The surface that the binder covers on this NAC domain-containing protein from Musaceae centres on an exposed β-strand, with aromatic side chains to one side and a mixture of aliphatic, polar and charged groups to the other. The binder is an 89-residue minibinder. All structures are computed, and the effect of each change is inferred from a model's assessment of the interface, not measured.

The target sequence, which may be a single domain of the protein, is: MELVNLIPRGYRFLPMAKELMVDYLTNWVTGTPLPGHAVTFADVYGIEPWNILNSDRQEGYFFVERKPKSSGGSRVDRKAGTGSWTLNKKQEAVKSIVDGRETVVGRKSFLSFNHGRRKNSGWIMYEYEMCSSGFERRVLCHTSTHPHRRPHQNG

The starting design is: MSLEEKVKEEIVKQLKKFAKWSGVKEVKIEDIKILKKERKGNKLRYIVEIIAKLDNKLYKIKMTLVFREKENGDVEPLEFQVLEVKVLQ

Here is the predicted structure of the unmutated complex.
């Protein structure tokens, strides 16, 4: 219990990728007590991002359980309400120092939300997952929108 | 079902998901106390205190949950946070 309650006045919660992997996602997966309240649980792949991020915030960090597109498959079902999240580039390794050595502790994907015929809706997401040989159901999502590029959305 | 009954049903589902991730096999809800509720448009924010038996231990659990109320009256869970878990017995 140390992160959100210890953020200095005037600063935002600005975790590095390695902190998200080591201090948040890994702790969730292993059942270790979570270090704070800055990351919430949300069904990011169940509904449009503007229905999760209210008008009072432009970003959020979420523990998410995701589903394969087909039973036994490795592809992720990334539909979200009336749109979908699309991978924009290759996954990147997330590295941290573990026992004095630089170690790959996870992988980071960059996604953008497509809605209707609109590409580049202004909603973006980083998806963080543990390195494994199987399908990773539990991920951490950092979802955000640009203030000057937020699409007009109703309902 | 009333809105409050629908909300409580969804709260139970979210707590069971959280318990399952923590390796809990049996969940029995003893009480749900609404500490605060707010509405902003079709968004409902609840702060609740739950008394639950998780694998035969009694816990008091404080949670924040956000729902969307749909036009048909159903509630859809959007987000939750576990604020506190306290062992009672």
């Amino acid at each position: 219990m140390e992160l959100v309650n210890l953020i200095p006045r005037g600063y935002r919660f600005l975790p590095m990728a390695k902190e998200l992997m080591v201090d948040y996602l890994t702790n969730w997966v292993t059942g270790t007590p979570l270090p704070g309240h800055a990351v919430t649980f949300a069904d990011v792949y169940g509904i449009e991002p503007w229905n999760i991020l209210n008008s009072d915030r432009q970003e959020g960090y979420f523990f998410v359980e995701r589903k394969p597109k087909s039973s036994g498959g490795s592809r992720v079902d990334r539909k979200a309400g009336t749109g979908s999240w699309t991978l924009n580039k290759k996954q990147e390794a997330v590295k941290s120092i573990v026992d004095g050595r630089e170690t790959v502790v996870g992988r980071k994907s960059f996604l953008s939300f497509n809605h209707g015929r609109r590409k580049n809706s202004g909603w973006i997401m980083y998806e963080y997952e543990m390195c494994s040989s199987g399908f990773e159901r539990r991920v951490l999502c950092h979802t955000s929108t640009h203030p000057h590029r937020r699409p007009h959305q109703n309902g | 079902m009333s809105l409050e009954e629908k909300v409580k049903e969804e709260i139970v589902k979210q707590l069971k998901k959280f318990a399952k991730w923590s390796g809990v096999k049996e969940v029995k809800i003893e009480d749900i106390k609404i500490l605060k509720k707010e509405r902003k448009g079709n968004k409902l924010r609840y702060i609740v205190e739950i008394i639950a038996k998780l694998d035969n231990k009694l816990y008091k659990i404080k949670m924040t949950l956000v729902f969307r109320e749909k036009e048909n009256g159903d509630v859809e869970p959007l987000e939750f946070q576990v604020l506190e878990v306290k062992v009672l017995q």

In the starting complex, Phe80 on the binder's fourth strand pairs backbone to backbone with target Phe41 and packs against it. Beside it, binder Glu79 forms a hydrogen bond to target Thr40 and a salt bridge with target Arg57. The binder's first helix brings Phe18 and Trp21 onto the aromatic patch. Each variant is made from the best design so far and compared with it.

The first variant, E79R, is far less likely to bind, by the model. The original glutamate lies against target Thr40 and Ala42 while pairing with Arg57. Arginine would set a positive charge beside another, which probably contributes to the loss, although no reliable complex emerges to show its contacts.

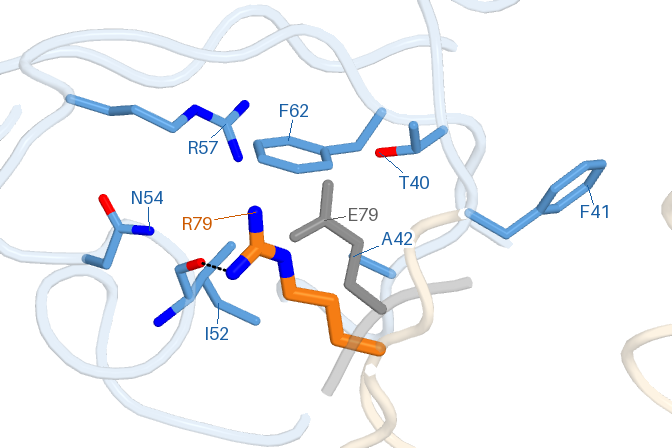
E79R, with the old side chain in gray, the new one in orange, and target residues including Thr40, Ala42 and Arg57 in blue. Throughout, dashed lines are the polar contacts of just the one model drawn; a bond that most other predictions lack is treated as absent in the text.

With W21Y, predicted affinity falls steeply. Binder Trp21 rests against target Trp28, Phe41 and Glu65, whereas the tyrosine variant cannot be placed with confidence. Tyrosine is still aromatic, but its single ring may cover too little of this broad patch.

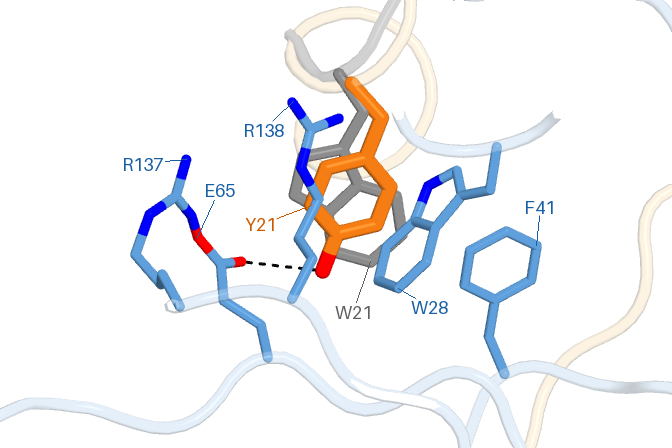
W21Y beside target Trp28, Phe41 and Glu65.

E79Q comes out far behind in the prediction, with no dependable binding arrangement. Glutamine keeps roughly the shape of glutamate and could still hydrogen-bond to target Thr40, but it cannot form a salt bridge with target Arg57. This suggests that the negative charge itself matters.

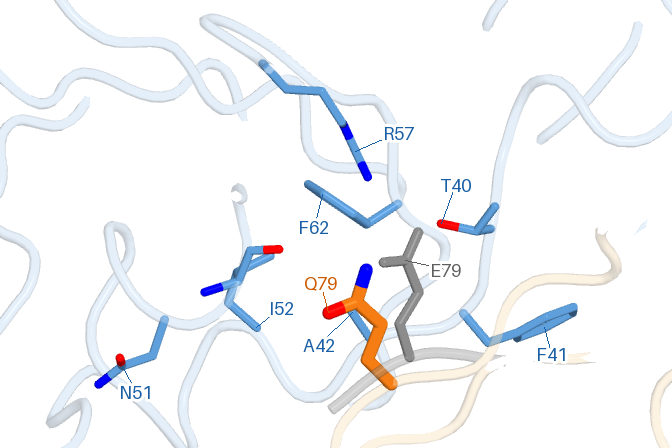
E79Q with target Thr40, Ala42 and Arg57.

For K40E+F80Y, the modelled chance of binding drops sharply. Binder Lys40, on the first strand, forms a salt bridge with target Asp56 that glutamate cannot keep, while tyrosine adds a polar hydroxyl to the ring lying on target Phe41. The variant's placement is uncertain, and either change could be responsible.

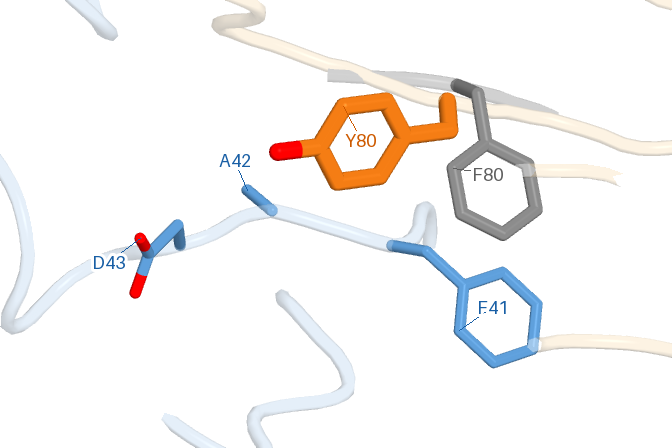
F80Y near target Phe41, Ala42 and Asp43, with the variant laid onto the earlier design's pose.

R45K+T64P comes out far ahead in the prediction, and both changes are carried forward. Neither Arg45 on the binder's second strand nor Thr64 on its third makes a lasting contact with the target. Now Lys45 lies against target Met1 and Leu3 and hydrogen-bonds to the backbone of target Glu2 and Leu3, while Pro64 meets target Leu3 and Val4. Binder Glu79 and Gln81 also gain contact with Leu3, and Glu79 with target Phe62. The benefit plausibly comes from engaging the target's N-terminal segment, whose nonpolar side chains suit the proline ring, but neither change can be credited alone.

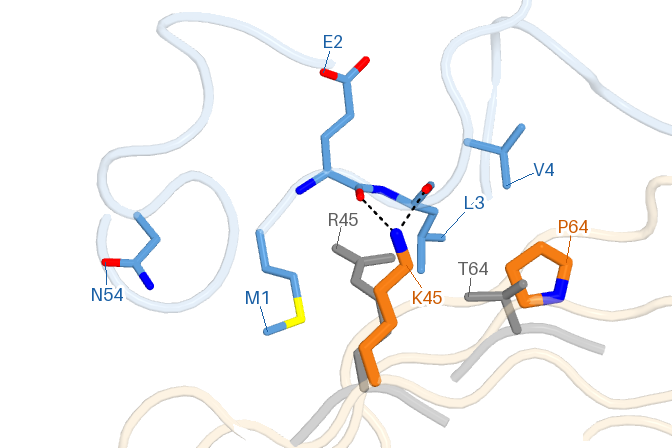
R45K+T64P with target Met1, Glu2, Leu3 and Val4.

Made on this new background, E79V+V85F lowers predicted affinity greatly and yields no trustworthy complex. Valine can supply neither the hydrogen bond to target Thr40 nor the salt bridge with target Arg57. Binder Val85 has no consistent target contact, so losing the glutamate is the likelier cause, though the added phenylalanine may contribute.

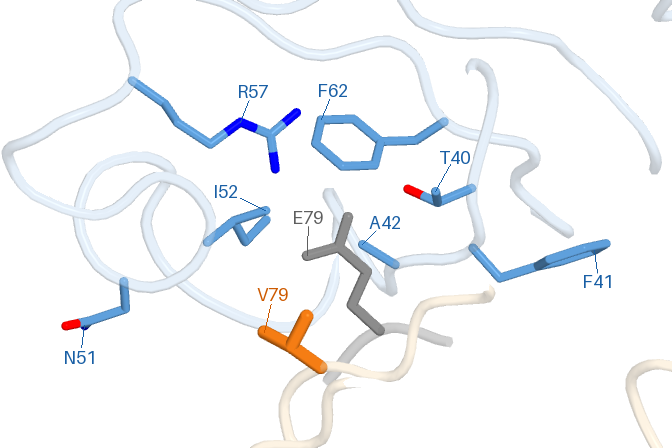
E79V among target Thr40, Ala42, Arg57 and Phe62.

E79Q, now made alongside Lys45 and Pro64, is again much less likely to bind, by the model. Here the glutamate touches target Leu3 and Phe62 as well as its original partners, while the glutamine variant has no well-defined placement. The added N-terminal contacts apparently cannot compensate for the missing charge.

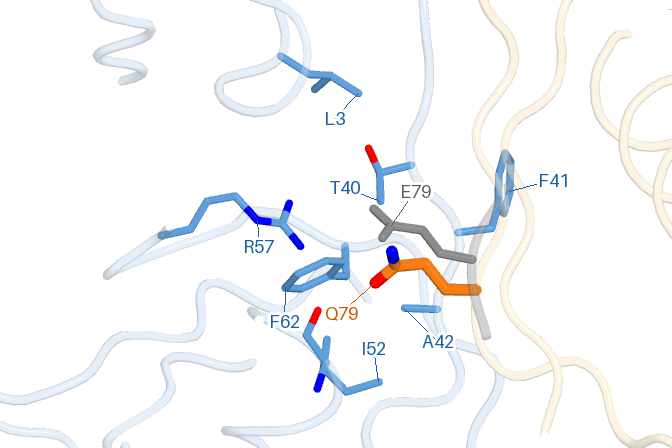
E79Q with target Leu3, Thr40, Arg57 and Phe62.

V82P brings a large fall in predicted affinity. Binder Val82 sits in a loop and only grazes target Pro35 and Gly36, so its contacts do not explain the result, and the variant's own are unresolved. Proline removes a backbone NH and restricts the chain, which might distort the loop just beyond the pairing strand.

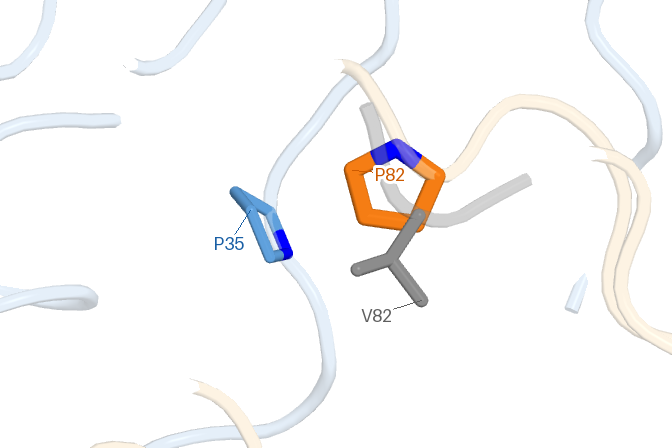
V82P next to target Pro35.

The prediction puts W21F+Q81E far behind, without settling on a bound arrangement. In the best design so far, binder Trp21 contacts target Trp28, Phe41 and Arg138 and hydrogen-bonds to target Glu65. Binder Gln81 hydrogen-bonds to the backbone of target Val4 and His37. Phenylalanine is smaller than tryptophan and lacks its ring NH, and glutamate lacks the amide donor of glutamine, so both changes could be costly.

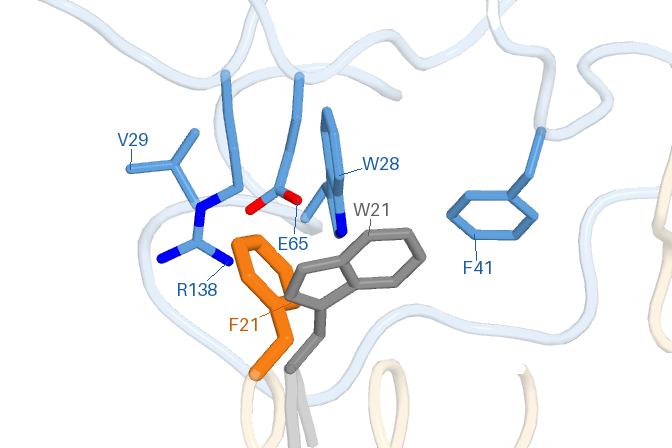
W21F near target Trp28, Phe41, Glu65 and Arg138, with the variant laid onto the earlier design's pose.

With V66Y+L83W, binding becomes far less likely in the model. Binder Val66 rests on target Leu3, but Tyr66 finds no stable partner. Binder Leu83 meets target Val4 and Leu6, whereas Trp83 lies against target His37. The binder shifts, gaining a hydrogen bond from its Arg68 to target Asn51 but losing contacts that include those of its Lys45 with target Met1 and its Leu78 with target Ile47. The larger rings may fit poorly against the N-terminal segment.

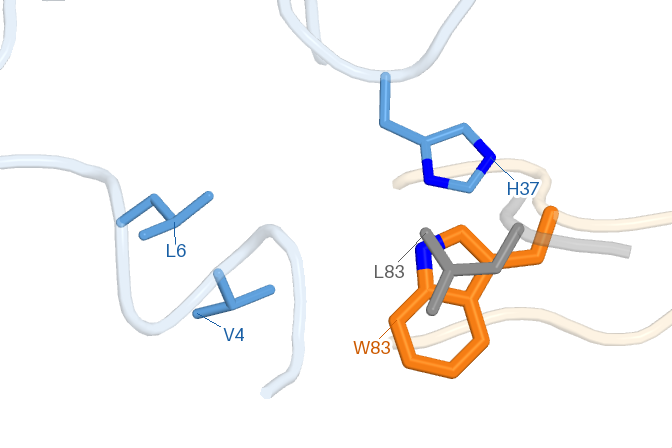
L83W with target Val4, Leu6 and His37.

F80W raises predicted affinity greatly and joins Lys45 and Pro64 in the best design so far. Tryptophan keeps both the backbone pairing and the packing with target Phe41. Elsewhere, binder Lys17 gains a salt bridge with target Glu65, and binder Gln81 gains a hydrogen bond to the backbone of target Val39 while losing that to Val4. Some packing on target Leu3 and Phe62 is lost, and binder Glu76 approaches the like-charged target Asp43. The broader ring may cover Phe41 more fully and seat the binder better, though these mixed contact changes do not clearly explain so large a gain.

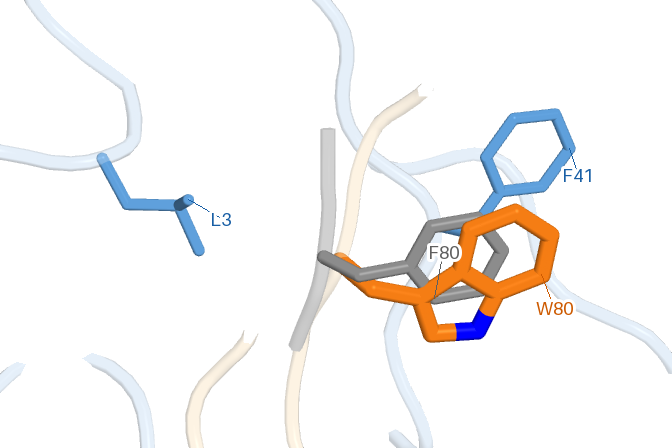
F80W beside target Leu3 and Phe41.

R68K trails far behind this design in the prediction. Arg68, on the binder's third strand, lies against target Ile47, which lysine scarcely reaches. The hydrogen bond from binder Lys43 to target Asn51 also disappears, although binder Leu83 gains a backbone hydrogen bond to target His37. Since the charge is unchanged, the length and flat guanidinium group of arginine are probably what count.

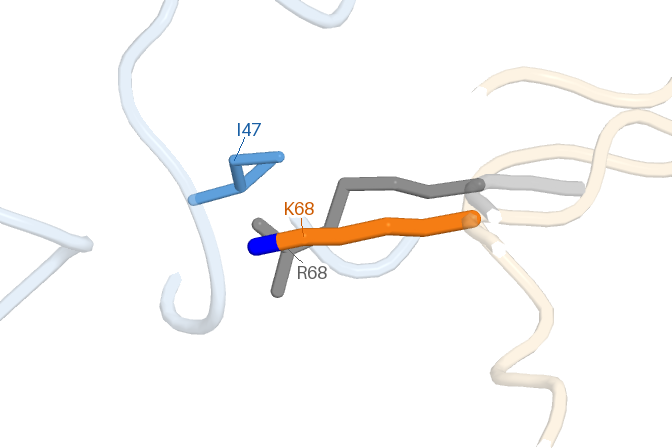
R68K next to target Ile47.

Computed affinity drops heavily for R68D+E79D, and the variant has no convincing placement. Aspartate at binder position 68 reverses the charge and removes most of the chain that touches target Ile47. At position 79 it keeps the charge but may be too short to reach target Thr40 and Arg57 together. The two effects cannot be separated.

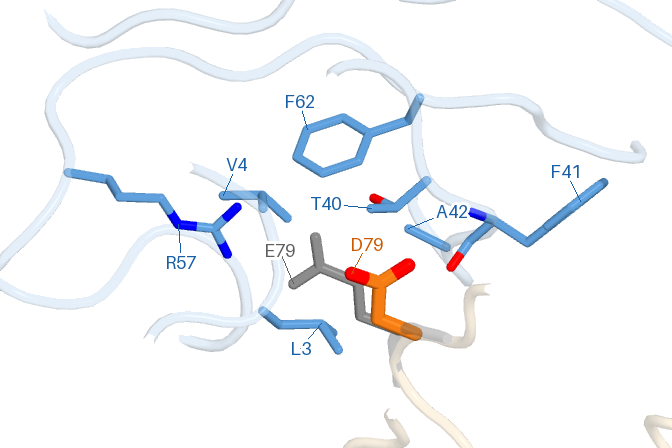
E79D near target Thr40, Ala42 and Arg57, with the variant laid onto the earlier design's pose.

By the model, L78S is much less likely to bind. Binder Leu78 pairs through its backbone with target Asp43 and rests its side chain on target Ile47, while the serine variant gives no reliable contacts. Serine could in principle keep the backbone bond, so the loss suggests that nonpolar packing helps hold this strand in place.

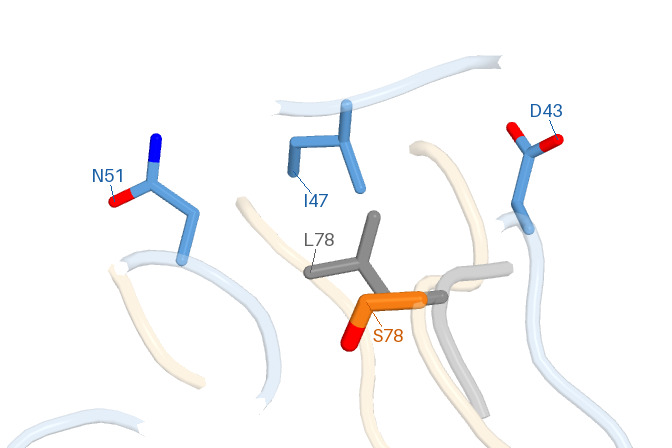
L78S with target Asp43, Ile47 and Asn51.

E79L leaves the design far behind in the prediction, its position on the target uncertain. Leucine might preserve some of the glutamate's packing against target Leu3, Val4 and Ala42, but not its polar bonds to target Thr40 and Arg57. Nonpolar bulk therefore seems insufficient here.

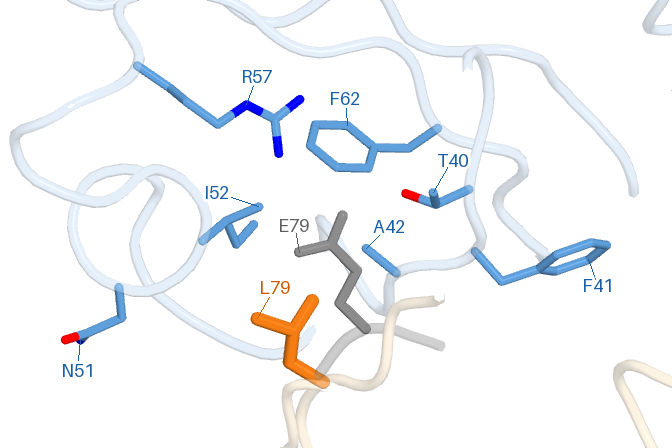
E79L among target Thr40, Ala42, Arg57 and Phe62.

After L83M, predicted affinity is much lower. Leu83, on the binder's fifth strand, now packs against target Leu6 and His37, whereas methionine only brushes His37. Binder Lys43 also loses its hydrogen bond to target Asn51. The branched leucine probably fills this site better than a flexible, unbranched chain.

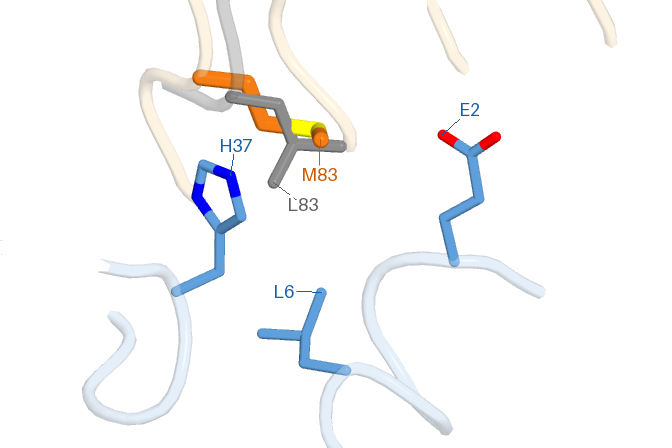
L83M with target Glu2, Leu6 and His37.

E38N+L83F makes binding far less likely, according to the model. Binder Glu38 has only a glancing contact with target Met1, and asparagine has no persistent one. Phenylalanine gives up the leucine's packing on target Leu6 and His37 without replacing it. A poor fit at position 83 would agree with the methionine result, although this variant does not isolate it.

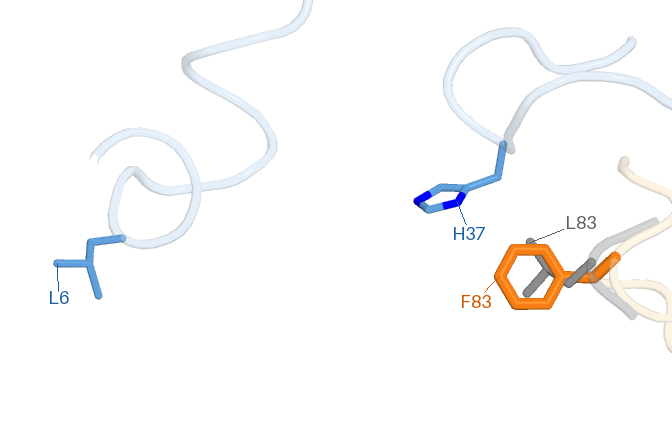
L83F near target Leu6 and His37.

With K17Y+W80L, predicted affinity falls a long way and no credible complex remains. Tyrosine cannot keep the salt bridge from binder Lys17 to target Glu65, and leucine offers target Phe41 a smaller, nonaromatic surface than tryptophan does. Either loss, or both, may underlie the result.

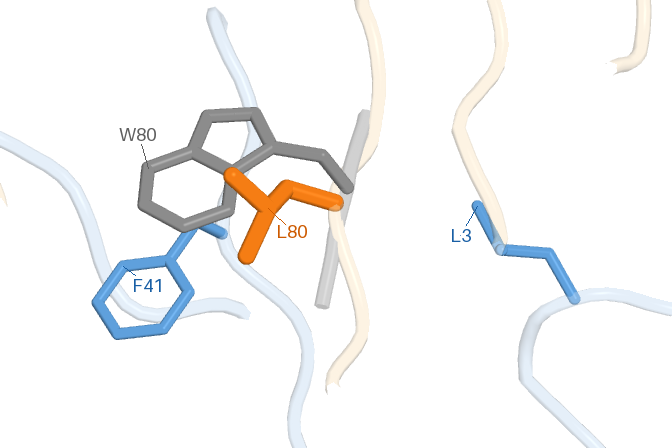
W80L near target Leu3 and Phe41, with the variant laid onto the earlier design's pose.

The best design overall carries R45K+T64P+F80W. It comes out far ahead of the starting design in the prediction, and its interface is modelled with confidence.

Its sequence is: MSLEEKVKEEIVKQLKKFAKWSGVKEVKIEDIKILKKERKGNKLKYIVEIIAKLDNKLYKIKMPLVFREKENGDVEPLEWQVLEVKVLQ

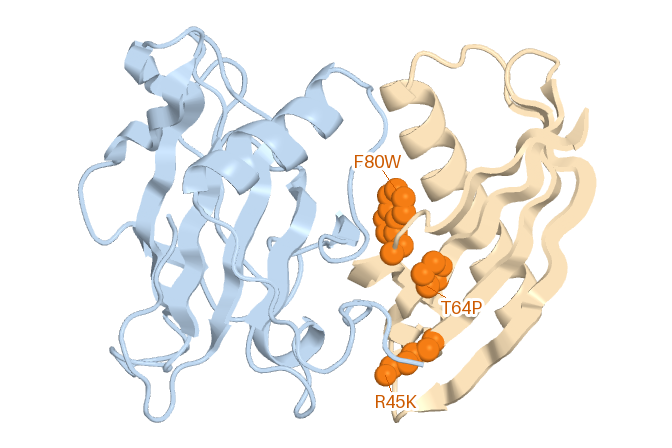
The whole final complex, with the target in pale blue, the binder in pale orange, and the side chains that differ from the start as orange spheres.

Against this target, the predictions favor a binder strand that pairs with the backbone of target Phe41 and Asp43 and presents closely matched side chains. These are leucine at position 78 against target Ile47, glutamate at 79 for target Thr40 and Arg57, and a large aromatic at 80 over target Phe41, with tryptophan preferred to phenylalanine. From the binder's helix, Trp21 and Phe18 cover the aromatic patch, while Lys17 pairs with target Glu65.

Around this core, the predictions favor compact nonpolar side chains facing the target's N-terminal segment, with binder Pro64 and Val66 on target Leu3 and binder Leu83 on target Leu6 and His37. Pro64 is supported only in combination with Lys45. On the other flank, binder Arg68 reaches target Ile47, and binder Lys43 hydrogen-bonds to target Asn51.

The changes to avoid, by the model, are removing the negative charge at binder position 79, shrinking the side chains at 21 or 78, and placing proline at 82. Added aromatic bulk at 66 and 83 also fares poorly, though it is tested only in combinations. Even R68K and L83M sharply lower predicted affinity, which suggests that this surface selects for side-chain shape as well as charge and hydrophobicity.